Client: What surface of the target, a DUF4157 domain-containing protein from Leptospira, does this 70-residue minibinder cover?

Consultant: A patch of loops, flanked by a strand and helices, that mixes nonpolar and charged side chains. Every structure and outcome we discuss is computed, and no affinity is measured.

Client: Here is the target: MVSVIGSRRCTYEKKKPLLANLDFGCFPGMIAFSCGASYEEIHKSFEKNSPWQVGLESHKEAIEKCFGLGCKSVVANAKTGKVTLCFYIILKDFSFRRDDHIAILAHEITHINQFYLKDILDRNREFEAEAHLHTHIMIQCLKELRKWKR

And the starting binder: SEEEEIAKEFRSFLRAIYRANPEIFRSNEVLRNLINGFQIVKESGSLEEKRALLERLKEEHKRVLEKIRQ

Here is the predicted structure of the unmutated complex.
Amino acid sequence: MVSVIGSRRCTYEKKKPLLANLDFGCFPGMIAFSCGASYEEIHKSFEKNSPWQVGLESHKEAIEKCFGLGCKSVVANAKTGKVTLCFYIILKDFSFRRDDHIAILAHEITHINQFYLKDILDRNREFEAEAHLHTHIMIQCLKELRKWKR
Amino acid sequence: SEEEEIAKEFRSFLRAIYRANPEIFRSNEVLRNLINGFQIVKESGSLEEKRALLERLKEEHKRVLEKIRQ
Repeated sequence: MVSVIGSRRCTYEKKKPLLANLDFGCFPGMIAFSCGASYEEIHKSFEKNSPWQVGLESHKEAIEKCFGLGCKSVVANAKTGKVTLCFYIILKDFSFRRDDHIAILAHEITHINQFYLKDILDRNREFEAEAHLHTHIMIQCLKELRKWKR
Repeated sequence: SEEEEIAKEFRSFLRAIYRANPEIFRSNEVLRNLINGFQIVKESGSLEEKRALLERLKEEHKRVLEKIRQ
């Protein structure tokens, strides 16, 4: 839409989304990290880059509406039938100059850690493991975001 | 319930391995598969599947501890 209300050149393109794979450090597991990606872009990227069929349909509305989302889905290997969990950290946008964006990122990493660690460690006895895992995931996210903002 | 006790015991053995050598989770494919398997079966698996995973973890814990002693 241009010209009548104000002139806007239709040469502006959507910024390429950030789509990255992260890990839980020494623990197994898959984290799909994205920023500025639609539900369809996340789903397509995962299918393109892995043998796993993605089960994100139940999260579509949240992905489209929330600024930040930490969630999980069951994924299945199309060749072997093996199933596993994939964890997601999804942001609509990010700026290093916005304290609220940094806080939202930290908040969603906390959700991922809570989802993950309840199955693996007794959280009441392993507070330092949770803190180290949070730090590890946060560092990975910030590294990918810095590359993306270049 | 028995399922809750299995889950608690499963986490207890994982914690023991983690405290002995956190880095072994990176390279020990048996442990990685046991963790992934338990994450899936805890919601939908049979009691027998959960028991089997726990017994396999106990066996792997024993092997890990013996390897650390060397």

Each step makes replacements in the working design, the best binder so far. First, a quick check on R11Q/Y18F: gain, loss, or wash?

Consultant: A predicted loss, with no reliable pose. In the binder's first helix, R11 lies against target D119, I120 and L121, and Y18 against target F27 and A129. The pair removes a charge and a hydroxyl, and either could matter.

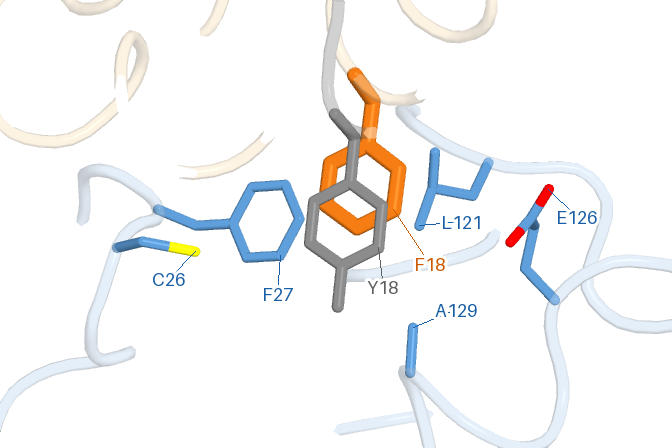
Y18F near target F27 and A129, with the old side chain gray, the new one orange and target residues blue. Only one of the repeated predictions is pictured each time, with dashes for its possible hydrogen bonds; a bond that most other predictions lack is treated as absent in the text.

Client: In what direction, if any, would Y18L/Q39G move binding?

Consultant: Downward, in the prediction, and the placement becomes uncertain. Leucine removes the aromatic ring beside target F27. Glycine strips away the third-helix side chain that meets target L85 and D119, and may also loosen that helix.

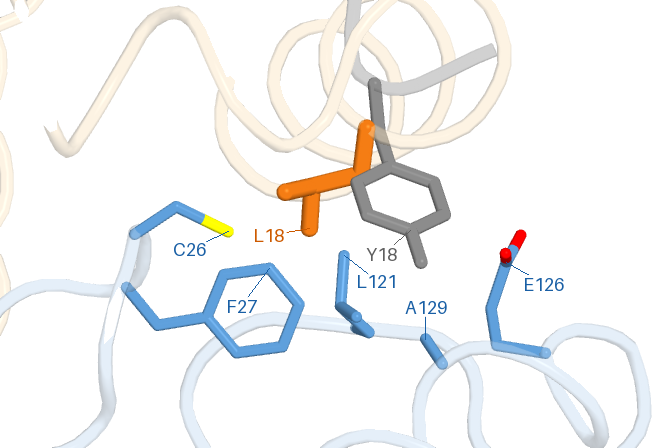
Y18L with target C26, F27 and A129.

Client: Is P22I/I35M a poorer binder than the working design?

Consultant: Yes, it is predicted to be poorer, without a dependable pose. Binder P22, in the second helix, only grazes target C26, while I35, in the third, rests on target P28 and I120. Flexible methionine may fit there less snugly, or losing proline may alter the local backbone.

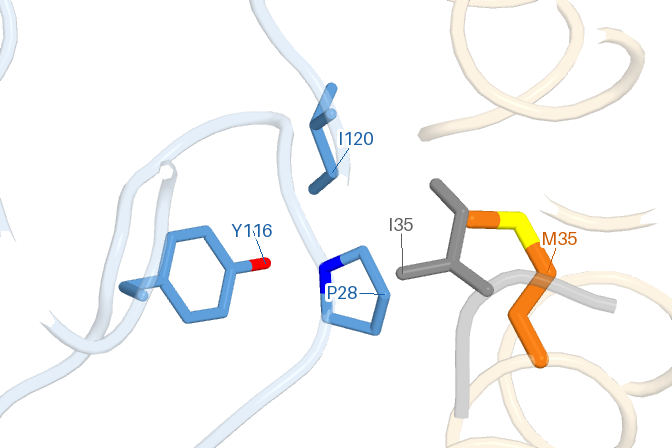
I35M with target P28, Y116 and I120.

Client: Y18N/R32Q: gain, loss, or wash?

Consultant: A computed loss, with no trustworthy pose. Small, polar asparagine seems a poor partner for target F27 and A129, but glutamine also shortens the third-helix side chain lying on target P28, so the cause is unresolved.

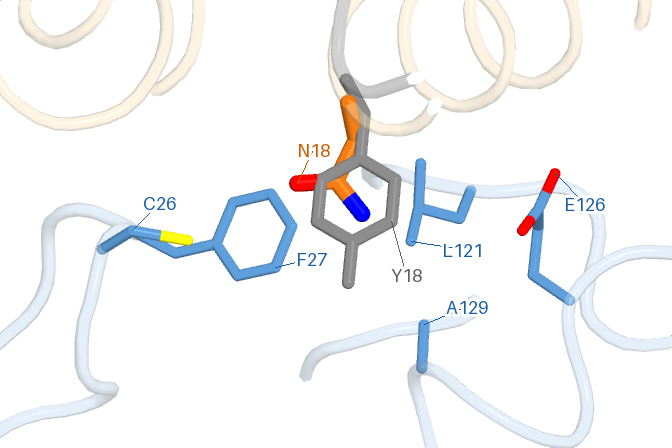
Y18N, laid onto the earlier design's pose, with target F27 and A129.

Client: Which way would Y18R/R19Y move binding?

Consultant: Downward, with the predicted pose again in doubt. Binder R19 forms a salt bridge with target E126 and a hydrogen bond to the backbone of target R125. Tyrosine cannot keep that charge pairing, while arginine at 18 brings charge to a nonpolar spot.

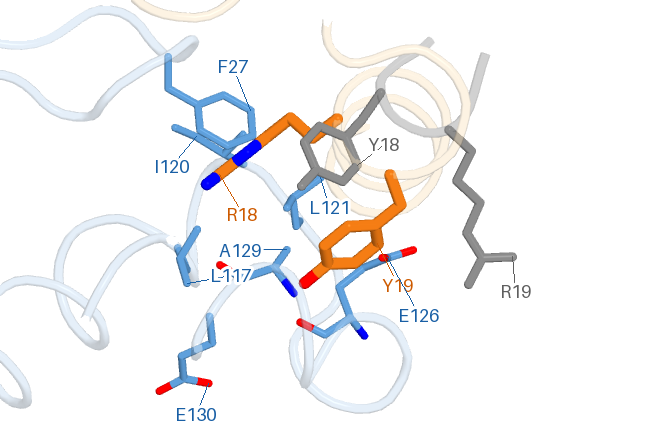
Y18R/R19Y, laid onto the earlier design's pose, with target F27, E126 and A129.

Client: Does P22I/F25A/Q39S bind less well?

Consultant: Yes, by the prediction, and no convincing pose emerges. Binder F25, in the second helix, meets target F27, and alanine deletes its ring. Serine shortens the reach toward target L85 and D119, and the proline goes too. Lost packing is a plausible cause.

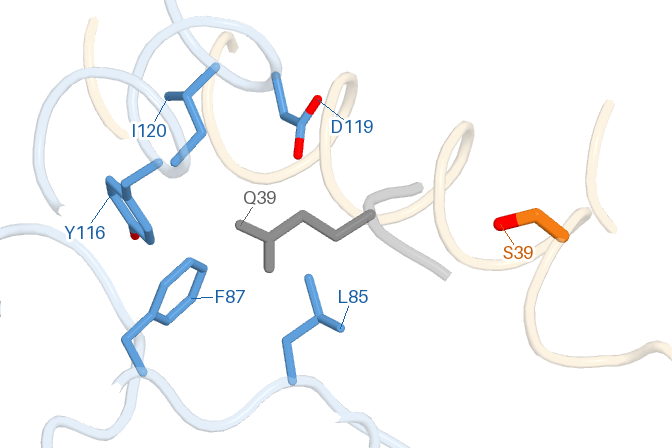
Q39S, laid onto the earlier design's pose, with target L85, Y116 and D119.

Client: Is F25S/N33P/I35L a gain, a loss, or a wash?

Consultant: A predicted loss, with no settled placement. Serine gives up the ring against target F27, and leucine reshapes the side chain facing target P28 and I120. Binder N33 has no consistent target contact, but proline there could distort the third helix.

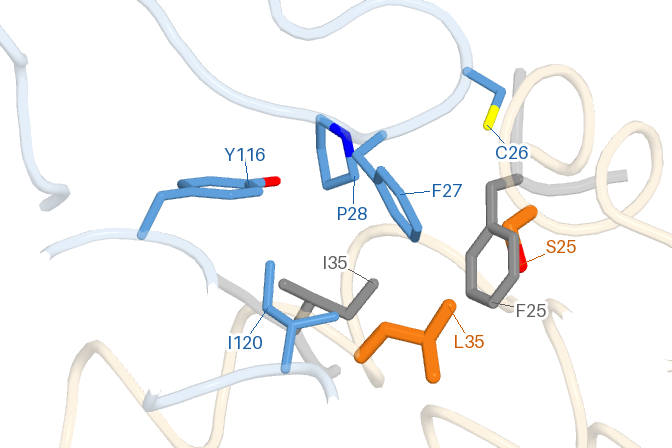
I35L/F25S, laid onto the earlier design's pose, with target F27, P28 and I120.

Client: Where would R26I take binding?

Consultant: Downward, as modelled, leaving the pose unreliable. Binder R26, in the second helix, rests against target C26, and their backbones share a hydrogen bond. Isoleucine could in principle keep that bond, so perhaps its branching near the backbone, or the missing positive charge, is unfavorable.

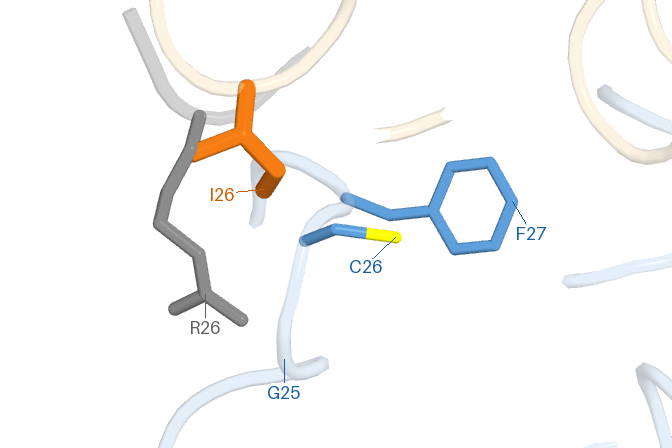
R26I, laid onto the earlier design's pose, with target G25, C26 and F27.

Client: Is E23W a poorer binder?

Consultant: Yes, it is expected to be, and it has no secure pose. Binder E23, also in the second helix, just brushes target C26. Tryptophan adds bulk and removes a charge, but so faint a contact does not explain the result.

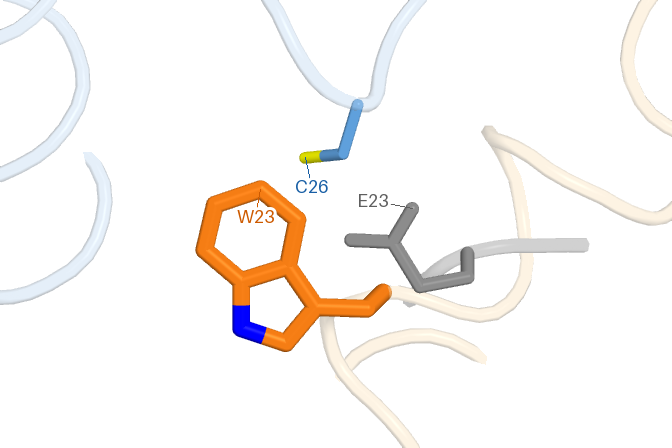
E23W with target C26.

Client: A quick check on Q39L: gain, loss, or wash?

Consultant: A predicted wash. Leucine keeps the contacts with target L85 and D119 and adds target Y116 and I120, while binder E43 gains a salt bridge with target K72. The site seems to tolerate a nonpolar side chain, but the extra contacts bring no clear advantage. The starting sequence remains the working design.

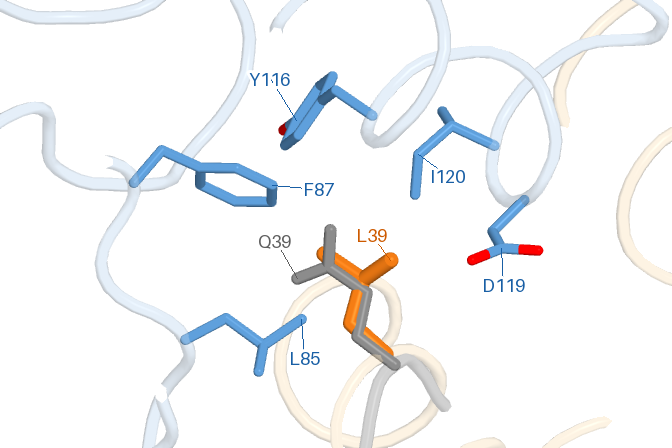
Q39L with target L85, Y116, D119 and I120.

Client: In what direction would L14V/R26K/F38W move binding?

Consultant: Sharply upward in the prediction, so this becomes the working design. Binder F38, in the third helix, hardly reaches target D119, whereas tryptophan lies against it and hydrogen-bonds to its backbone, something phenylalanine's ring cannot do. In the first helix, V14 keeps leucine's contact with target I120. K26 preserves the packing and backbone bond with target C26, and binder E43 pairs with target K72. Tryptophan is a tempting explanation, but nothing isolates it.

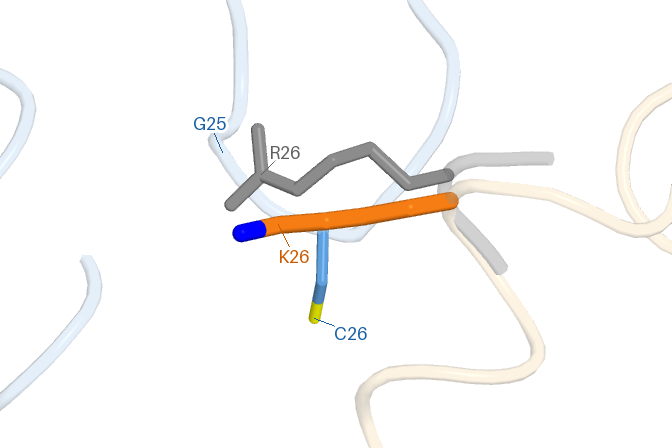
R26K with target G25 and C26.

Client: Is I40V/K42V poorer than that working design?

Consultant: No, it is predicted to bind better, and both replacements carry forward. In the third helix, V40 covers the target strand at V83, T84 and L85, as isoleucine does. V42 still touches target D119 but gives up lysine's salt bridge. Meanwhile binder Q39 gains a hydrogen bond to the backbone of target Y116 and packs against target I120. The smaller side chains may let the helix seat better.

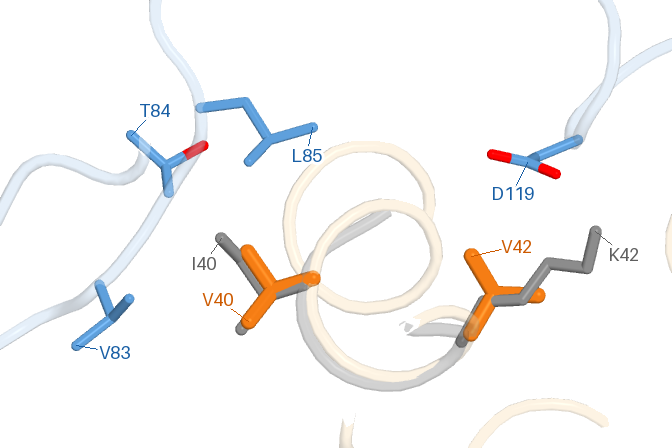
I40V/K42V with target V83, T84, L85 and D119.

Client: F25L/Q39A: gain, loss, or wash?

Consultant: A computed loss. Binder L25 still meets target F27, but A39 touches target L85 in place of Y116 and I120, and the hydrogen bond is gone. Binder K26 loses its backbone bond with target C26, and W38 its packing on target D119. New contacts from binder Y18, P22 and R32 to the target's C26–F27 loop apparently do not compensate.

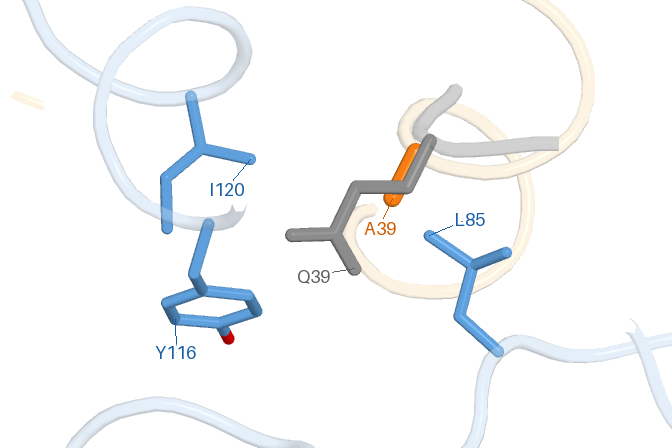
Q39A with target L85, Y116 and I120.

Client: Which way would N36L move binding?

Consultant: Upward, as predicted, and it joins the working design. Both side chains at this third-helix position rest on target P28, so no new partner explains the gain. Leucine probably suits proline's nonpolar ring better than an amide does, and it also favors a helix more.

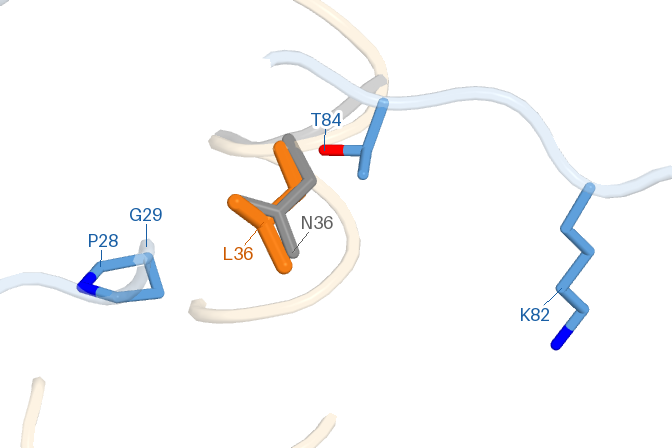
N36L with target P28, G29 and T84.

Client: Is V14L/V42K a poorer binder?

Consultant: Yes, the prediction is poorer. Binder K42 restores the salt bridge with target D119, but L14 touches only target I120, where valine now reaches L121 as well. The salt bridges from binder R11 to target D122 and binder R15 to target E126 disappear, as does Q39's hydrogen bond. Binder Y18 gains contact with target L121, and L36's backbone bonds to target T84. The longer side chains may shift the binder's seating.

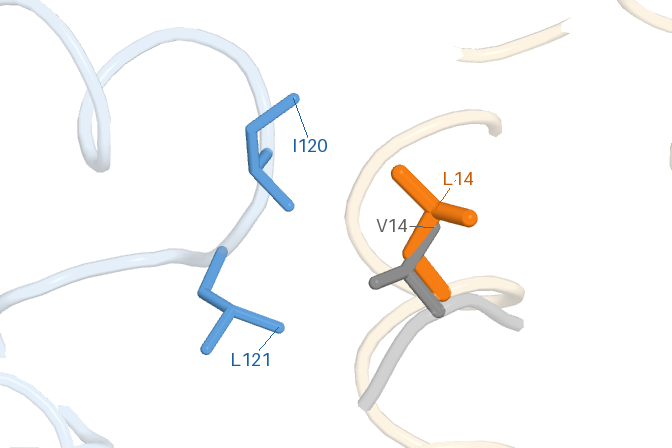
V14L with target I120 and L121.

Client: R15K/E43P: gain, loss, or wash?

Consultant: A predicted loss. In the first helix, K15 keeps the salt bridge with target E126 and eases arginine's close approach to the like-charged target R125. In the third, proline abandons E43's salt bridges with target K72 and K118 and may disturb the helix. Binder R32 also loses its hydrogen bond to the backbone of target C26. The contacts point toward E43P, though it is not tested alone.

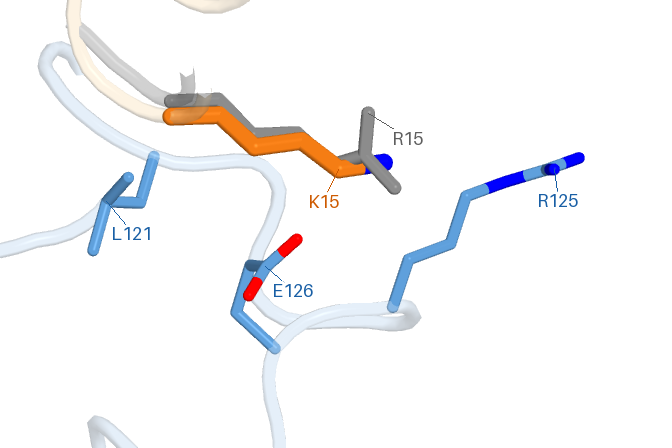
R15K with target L121, R125 and E126.

Client: In what direction would V14G/L36N/Q39L move binding?

Consultant: Steeply downward, as modelled. Binder G14 scarcely reaches target I120 and L121, and N36 only skims target P28 and G29. L39 packs against target L85, Y116 and I120 but loses the hydrogen bond. Binder Y18 gains target L121, while R11's salt bridge and R32's hydrogen bond vanish. Since Q39L alone is neutral in the starting design, thinner packing at 14 and 36 seems the likelier cause.

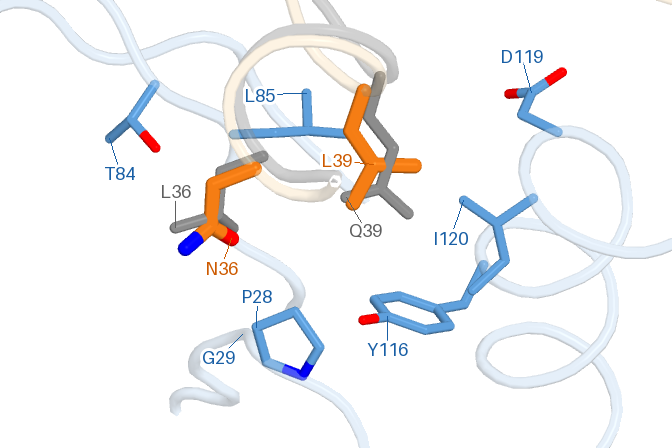
Q39L/L36N with target P28, L85, Y116 and I120.

Client: Is R32I/L36M/V40W a poorer binder?

Consultant: Yes, far poorer in the prediction, with no credible pose. Isoleucine cannot supply arginine's side-chain hydrogen bonding near target C26, methionine alters the fit on target P28, and tryptophan may crowd the target strand at V83 to L85. Their shares cannot be separated.

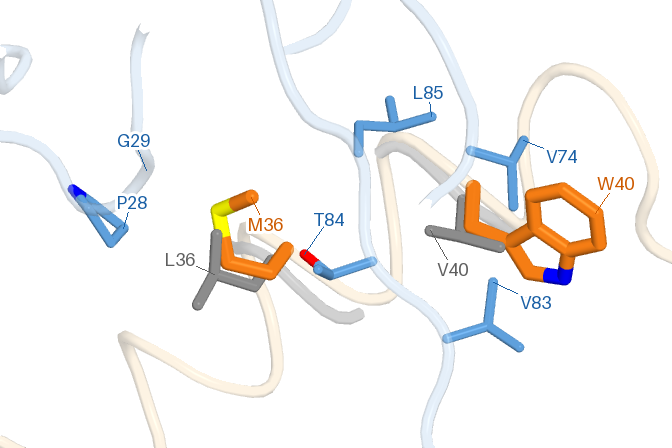
L36M/V40W, laid onto the earlier design's pose, with target P28, V83, T84 and L85.

Client: Which design comes out best overall?

Consultant: The one carrying L14V/R26K/N36L/F38W/I40V/K42V. It is predicted to bind far better than the start, and its modelled interface is confident.

Its sequence is: SEEEEIAKEFRSFVRAIYRANPEIFKSNEVLRNLILGWQVVVESGSLEEKRALLERLKEEHKRVLEKIRQ

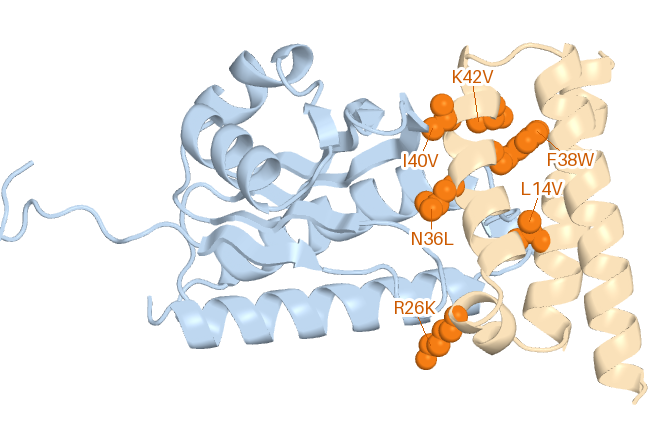
The whole final complex, with the target pale blue, the binder pale orange and side chains that differ from the start as orange spheres.

Client: So what does this target want from a binder?

Consultant: The predictions favor nonpolar coverage of its loops: binder Y18 and F25 on target F27, I35 and L36 on target P28, and V14 on target I120 and L121. They favor compact valines at binder positions 40 and 42, against the target strand and D119, with W38 and Q39 hydrogen-bonding to the backbones of target D119 and Y116.

Around that packing, they favor complementary charge: binder R11 for target D122, R15 and R19 for target E126, and E43 for target K72 and K118. Long, basic side chains at binder positions 26 and 32 appear to suit the target's C26–P28 loop.

The predictions argue against isoleucine at binder position 26 and tryptophan at 23, each tested alone. Less certainly, because these come in combinations, they disfavor replacing Y18 or F25, putting glycine or proline into the contacting helices, and adding bulk at 40. A salt bridge at 42 appears dispensable, and leucine at 36 is the only replacement with a predicted gain on its own.